The target is the ribosomal processing cysteine protease Prp from Eubacteriales, or possibly one domain of it: MICAEFFKKGGKLIGFSISGHSGAACSGRDIVCAAVSSAAYLTANTVTDVIGVKAGVSAGGGRMELTVPDSGADKCAVTLKGFRLHMEGLRKQYPEYLHVHDTEV

The starting design is a minibinder of 83 residues: SLPFSQENAEAFAEGILDALGPGSAEEKIARVEIVRELLRQFVEGVLEAAGDDEEIRAAFRRAHRHMTRVLDIARARLEAEIQ

The predicted pose of the binder on its target:
């Protein structure tokens, strides 16, 4: 099961965590794992390397996490919302393999 | 920084290949093409949501070109396994 968790602060998206996607643990969900990973990576690269917001990024232990500082949240809003909408679309196609949740922080 | 170098693209392609899981090279190529289409749909949806925001639109087009290169590398490595 892949879990996409979106972090909100005051109703604004400020980051996400993707868990349950590792090469060894992806048996039976290979397309979903690759699709979630590529979209998450594109989103993170867009935030950090193209928009230029200094985000906290960590990866390891079958988890990837990105957090955007409050000062950069507005610049990333469309980007993060688009990623969340895409994860919801993937969840509708692959309901047995992907959960999507929001968490207020 | 903007690390869209060939070295970074190759490292990313290796990660994609690992995530494709088991199968023949032909089966994995088919999976790459499904991922490519899902990624295209993602980018298209963001571009529609961005409207007239040219800064966001340009950012996503550039990132999309980089990820297309990543998928091309992954596919090429699988094609080499067939030959």
């Amino acid at each position: 099961m892949i879990c996409a968790e979106f972090f909100k602060k005051g109703g604004k998206l400020i980051g996400f965590s993707i868990s349950g996607h590792s090469g060894a643990a992806c048996s039976g969900r290979d397309i979903v794992c690759a699709a979630v990973s590529s979209a998450a990576y594109l989103t993170a690269n867009t935030v950090t390397d193209v928009i230029g917001v200094k985000a906290g990024v960590s990866a390891g232990g079958g988890r990837m996490e990105l957090t955007v500082p409050d000062s950069g949240a507005d610049k990333c809003a469309v980007t993060l919302k688009g990623f969340r909408l895409h994860m919801e679309g993937l969840r509708k196609q692959y309901p047995e393999y992907l959960h999507v949740h929001d968490t207020e922080v | 920084s903007l690390p869209f170098s060939q070295e970074n693209a190759e490292a990313f392609a290796e990660g994609i290949l690992d995530a494709l899981g088991p199968g023949s090279a032909e089966e994995k190529i088919a999976r790459v093409e499904i991922v490519r289409e899902l990624l295209r749909q993602f980018v298209e949806g963001v571009l529609e949501a961005a409207g007239d925001d040219e800064e966001i639109r340009a950012a996503f087009r550039r990132a999309h070109r980089h990820m297309t290169r990543v998928l091309d590398i992954a596919r090429a490595r699988l094609e080499a396994e067939i030959q």

The site is mostly helical. The binder's first helix lies along target Ala34, Ser38 and Tyr41. Its second runs from target Asp30 and Ile31 past Leu42 to Gly82, and its third covers target Thr46, Val50 and Ile51. All structures and effects on binding described here are computed predictions, not measurements.

## Round 1: Met67Gln

What happens when Met67Gln makes a side chain in the third helix polar? Predicted affinity holds about level, and the starting design remains the running best. Methionine rests against target Ser38 and Leu42. Glutamine keeps both contacts and adds a hydrogen bond to Ser38, which may just repay the cost of taking an amide out of water.

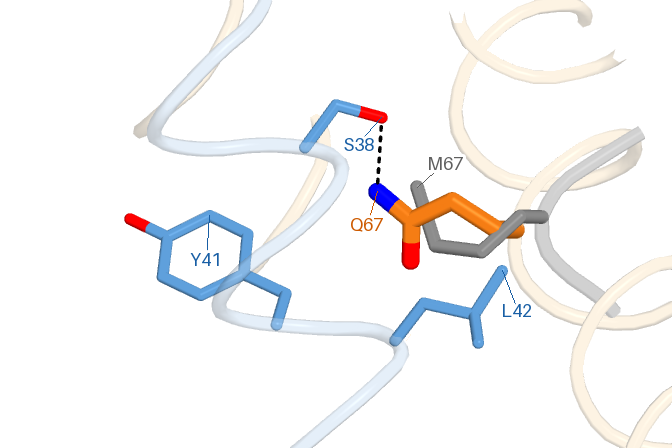
Met67Gln beside target Ser38, Tyr41 and Leu42, with the old side chain gray, the new one orange and target residues blue. Each close-up shows one of several predicted models, with close polar atoms joined by dashes; the discussion ignores those that don't recur across predictions.

## Round 2: Phe4Leu

Does Phe4Leu, in the binder's opening loop, make a difference? By the model, the variant is about as likely to bind, so Phe4 stays. Phenylalanine only grazes target Asn45, whereas leucine lies against Tyr41 and Asn45 and forms a backbone hydrogen bond with Asp49. The contacts do not explain why this brings no gain.

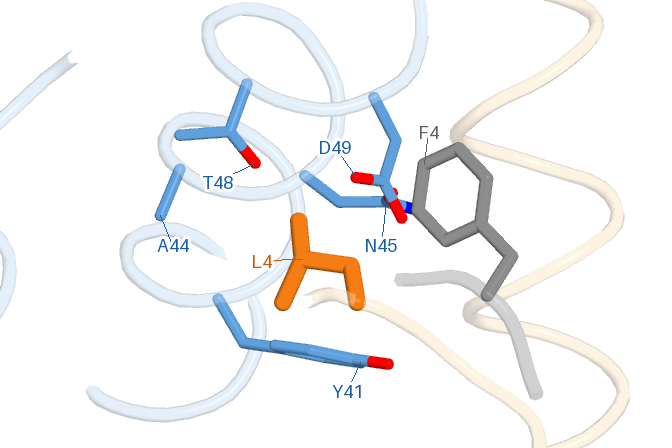
Phe4Leu near target Tyr41, Asn45 and Asp49, with the old binder laid onto the new pose.

## Round 3: Phe42Leu

What follows when Phe42Leu takes a ring out of the second helix? Predicted affinity is little changed, and the mutation is set aside. The ring touches target Ala39, Leu42, Gly82, Phe83 and His86, while its replacement reaches only Ala39 and His86. A fairly large hydrophobic side chain seems sufficient here.

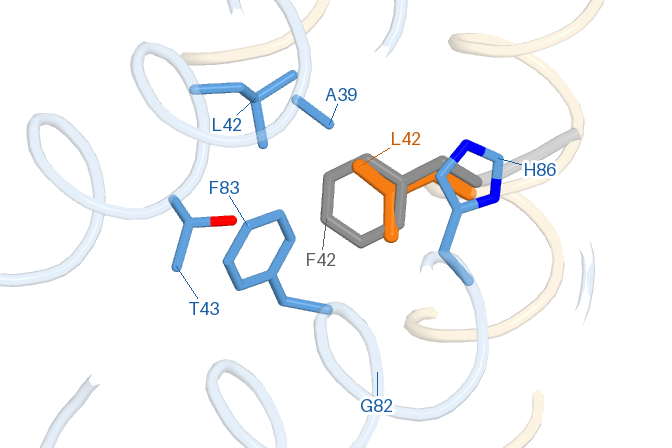
Phe42Leu among target Ala39, Leu42, Phe83 and His86.

## Round 4: Val46Leu

And Val46Leu, one turn along? It is predicted to stabilize the complex greatly, and it enters the running best. Both side chains sit against target Gly82, and binder Phe60 now meets target Val78 while leaving Leu42. Glycine has no side chain and can leave a hollow on a helix, which the longer leucine probably fills more fully.

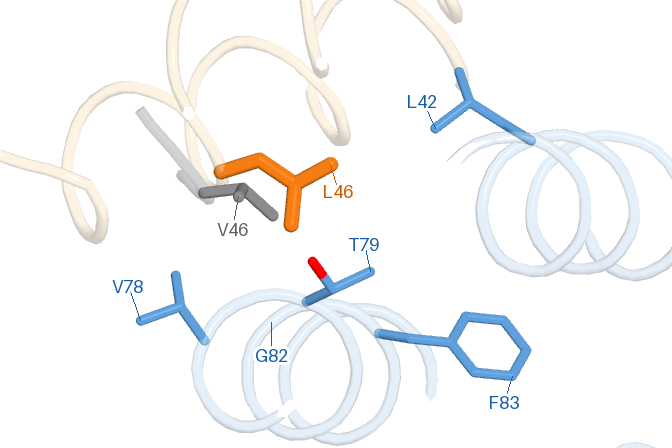
Val46Leu facing target Val78, Thr79, Gly82 and Phe83.

## Round 5: Ala59Ile

How does the third helix take the added bulk of Ala59Ile? Predicted affinity decreases. Either residue touches target Val50, but with isoleucine, binder Ile56 loses target Ile51 and binder Leu39 loses target Ser38. The branched side chain may prop the surfaces apart where alanine lets them close.

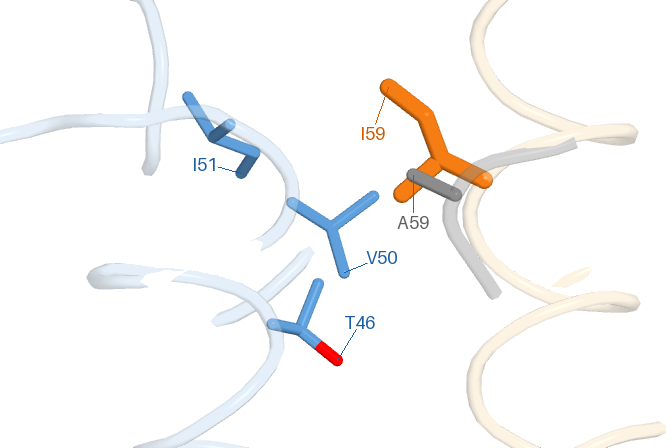
Ala59Ile beside target Thr46, Val50 and Ile51.

## Round 6: Leu39Phe

What does a ring do mid-interface, with Leu39Phe? The variant is less likely to bind, by the model. Phenylalanine keeps leucine's contacts with target Ser38 and Leu42, but binder Ile16 comes away from target Ser38 and Tyr41. The ring plausibly crowds the neighboring first helix.

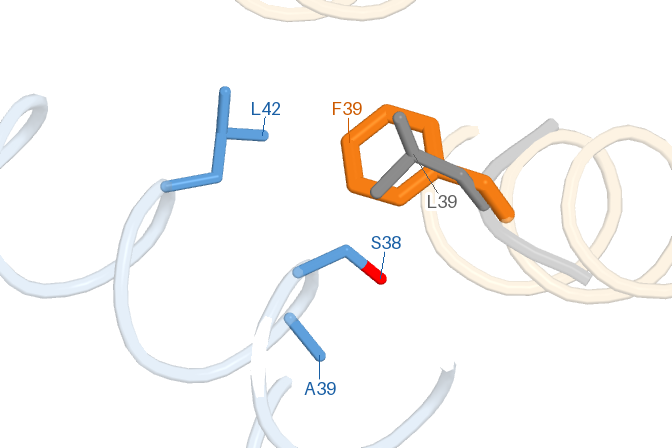
Leu39Phe against target Ser38, Ala39 and Leu42.

## Round 7: Pro3Lys

Does a positive charge in the opening loop, from Pro3Lys, matter? Predicted affinity stays much the same, and the running best is unchanged. Proline brushes target Asp49, while lysine finds no lasting partner. Its charge presumably remains out in the solvent.

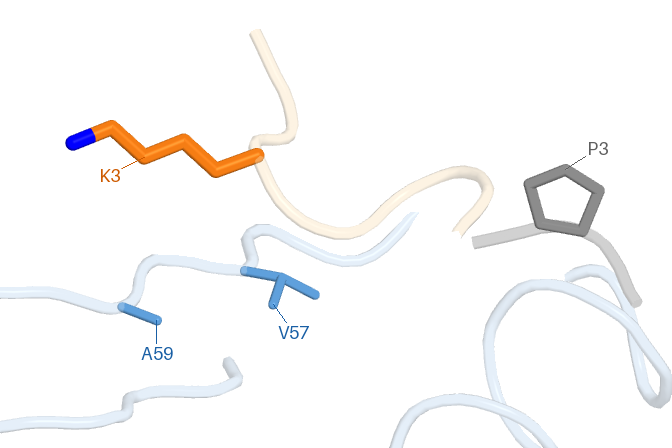
Pro3Lys with target Val57 and Ala59, the old binder laid onto the new pose.

## Round 8: Asn8Lys

What if the lysine goes into the first helix, as Asn8Lys? Predicted affinity increases sharply, and Lys8 joins Leu46 in the running best. Asparagine has no persistent contact with the target, but lysine forms a salt bridge with target Asp49. Its length and positive charge likely account for the gain, perhaps helped by new packing elsewhere, such as binder Ile16 against target Ser37.

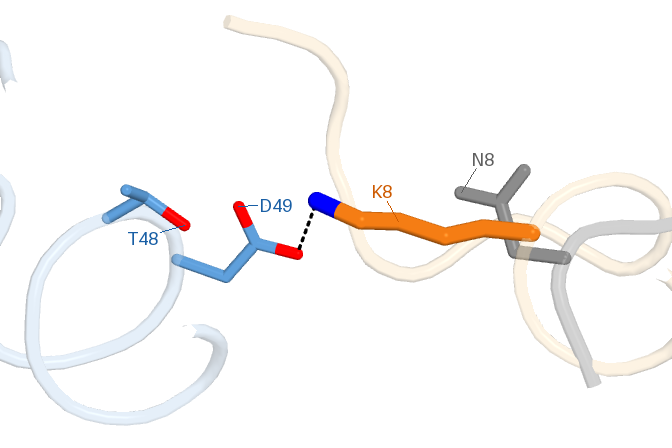
Asn8Lys near target Thr48 and Asp49.

## Round 9: Phe60Ser

How does the design respond to Phe60Ser in the third helix? The mutation is predicted to destabilize the complex severely. Phenylalanine spans target Thr46, Val78 and Thr79, whose methyl groups offer a nonpolar surface. Small, polar serine holds on to none of them, probably leaving a gap.

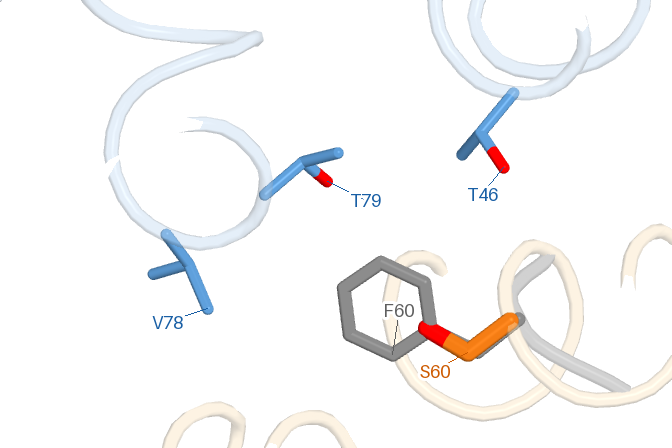
Phe60Ser opposite target Thr46, Val78 and Thr79.

## Round 10: Phe42Thr

Back in the second helix, what of Phe42Thr? By the model, this variant is far less likely to bind. Phenylalanine nestles among target Ala39, Leu42, Phe83 and His86. With threonine the binder cannot be placed reliably, so its contacts are unknown. Since leucine is tolerated in round 3, threonine is probably too short or too polar, and it also suits helices less well.

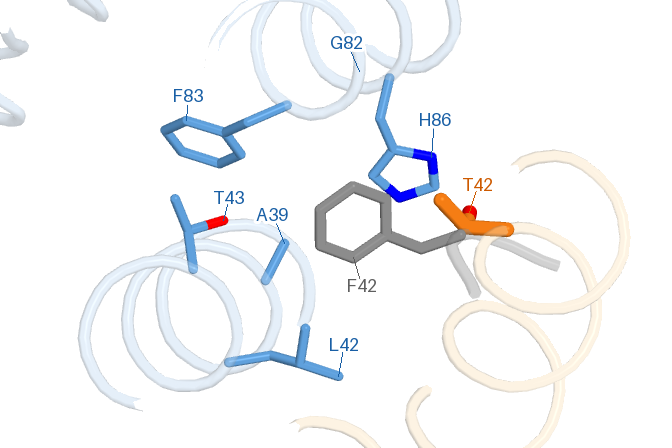
Phe42Thr laid onto the earlier design's pose, among target Ala39, Leu42, Phe83 and His86.

## Round 11: Val35Lys

What comes of a long, charged side chain earlier in that helix, with Val35Lys? Predicted affinity decreases steeply. Valine fits against target Ile31 and Ala34. Lysine keeps Ala34 and hydrogen-bonds to target Ser37, but binder Ile16 and Ala19 both lose contacts. The new bond apparently cannot pay for lodging a large, charged group in a snug nonpolar spot.

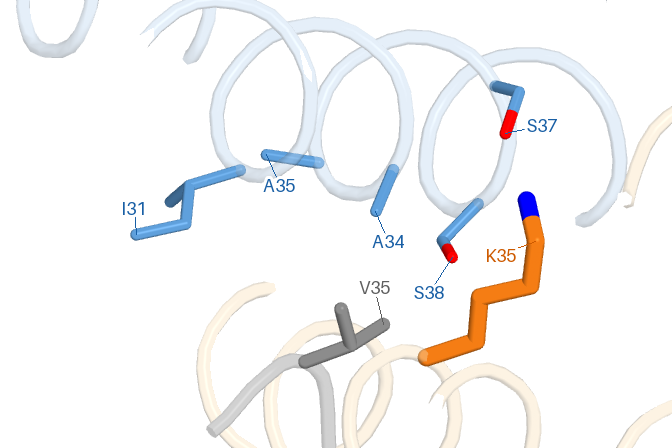
Val35Lys beside target Ile31, Ala34 and Ser37.

## Round 12: His66Leu

Where does His66Leu, a swap from polar to hydrophobic, leave the design? It is predicted to leave the complex about as stable, and His66 stays. Histidine's hydrogen bond to target Asn45 gives way to simple packing against the same residue. Binder Lys8 picks up a hydrogen bond to that asparagine, which may compensate.

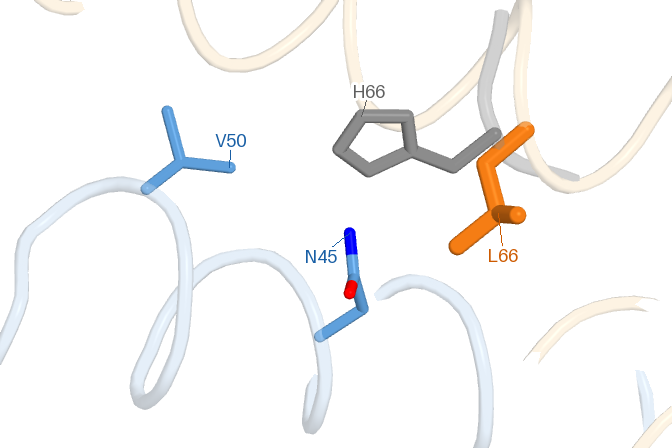
His66Leu near target Asn45 and Val50.

## Round 13: Lys8Glu

What does reversing a charge with Lys8Glu do? It makes the design much less likely to bind, by the model. The salt bridge to target Asp49 is replaced by two negative charges close together, and binder His66 loses its hydrogen bond to target Asn45. Taken with round 8, this suggests that the sign of the charge matters, beyond the side chain's reach.

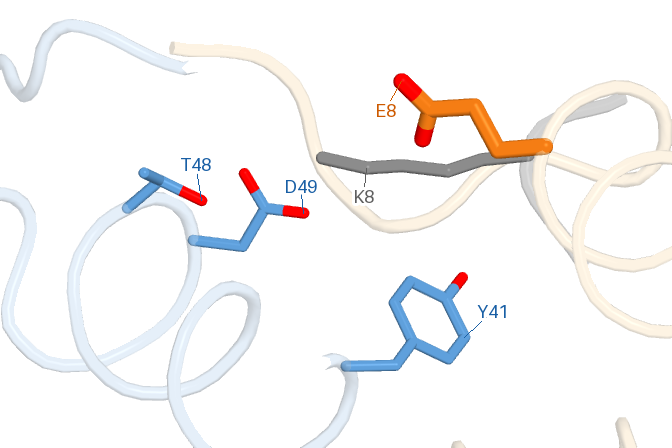
Lys8Glu with target Tyr41, Thr48 and Asp49.

## Round 14: Ala19Leu

How does Ala19Leu fare, late in the first helix? It is predicted to destabilize the complex. Leucine keeps alanine's contacts with target Cys33 and Ala34 and also reaches Ser22, but binder Ile16 parts from target Ser37, Ser38 and Tyr41. The extra bulk seems to shift the helix, costing more than it adds.

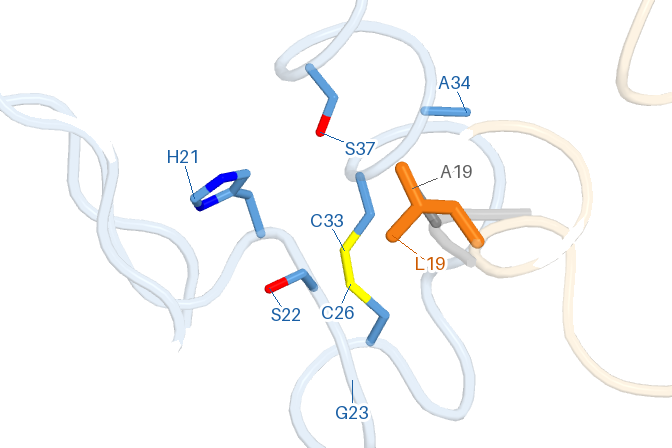
Ala19Leu near target Ser22, Cys33, Ala34 and Ser37.

## Round 15: Leu2Gly

What is the effect of Leu2Gly, near the tip of the chain? Predicted affinity decreases. Leucine only skims target Asp49, and glycine makes no stable contact, so the local change explains little. A more flexible loop may unsettle the first helix, where binder Ile16 loses target Ser37 and Tyr41.

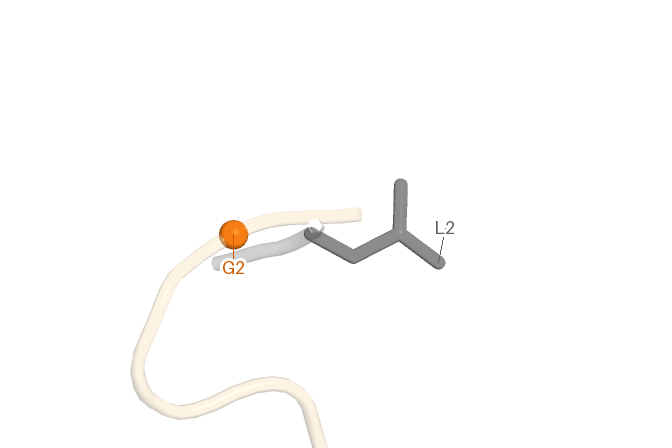
Leu2Gly with the old binder laid onto the new pose and no target residue close enough to draw.

## Round 16: Val35Ile

How much does one added carbon count in Val35Ile? The mutation is predicted to destabilize the complex strongly. Isoleucine touches target Ile31 and Ala34 just as valine does, yet binder Ile16 loses target Ser37 and Tyr41, and binder His66 loses its bond to target Asn45. As both lysine and isoleucine do poorly here, lack of room is a likely common cause.

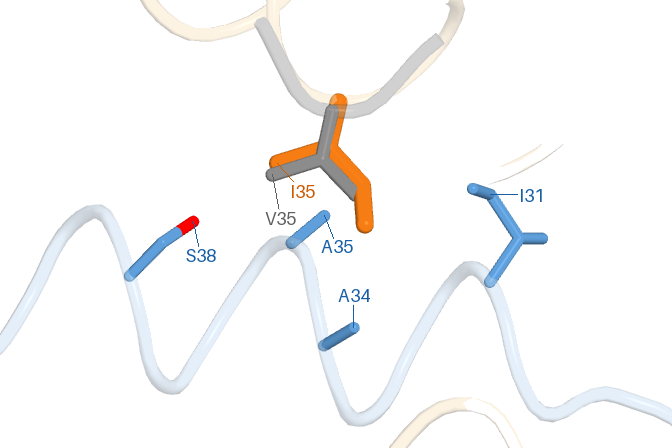
Val35Ile against target Ile31, Ala34, Ala35 and Ser38.

## Round 17: Phe12Gln

What happens when Phe12Gln trades a ring for an amide in the first helix? The variant is more likely to bind, by the model, and becomes the running best. Glutamine lies against target Tyr41 as phenylalanine does and adds a hydrogen bond to target Asn45. Binder Phe4 also gains a backbone hydrogen bond with target Asp49. An amide, able to donate and accept hydrogen bonds, plausibly suits this polar patch better.

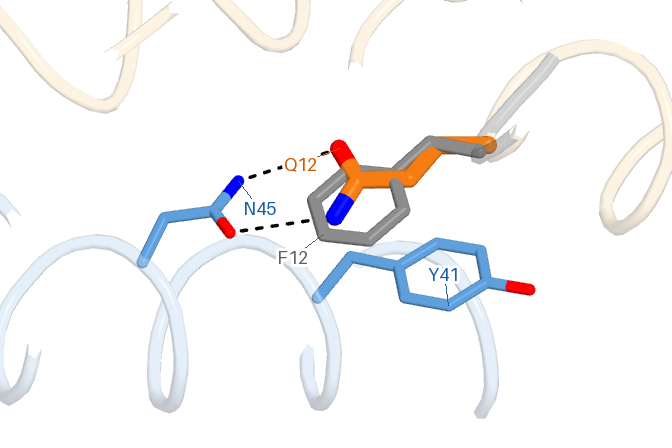
Phe12Gln beside target Tyr41 and Asn45.

## What the target wants

The best design overall carries Asn8Lys + Phe12Gln + Val46Leu and, by the model, is far more likely to bind than the start, with a confidently predicted interface. Its sequence is: SLPFSQEKAEAQAEGILDALGPGSAEEKIARVEIVRELLRQFVEGLLEAAGDDEEIRAAFRRAHRHMTRVLDIARARLEAEIQ

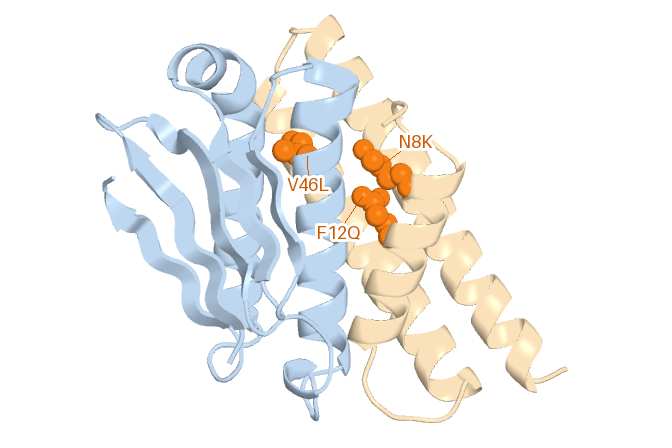
The final complex, with the target pale blue, the binder pale orange and the side chains that differ from the start as orange spheres.

The predictions favor a substantial hydrophobic center: leucine at binder position 46 over target Gly82, phenylalanine at 60 across target Thr46, Val78 and Thr79, and phenylalanine or leucine at 42 against target Ala39 and His86. Alongside it they favor matched polar partners, with a positive lysine at binder position 8 for target Asp49 and glutamine at 12 for target Asn45. Binder positions 3, 4, 66 and 67 tolerate the replacements tried.

They disfavor a negative charge at binder position 8, small polar residues at 42 or 60, and glycine at 2. They also disfavor extra bulk where the helices already sit close, which often comes with lost packing at binder Ile16. There the preferred binder residues are alanine at 19 and 59, valine at 35 and leucine at 39.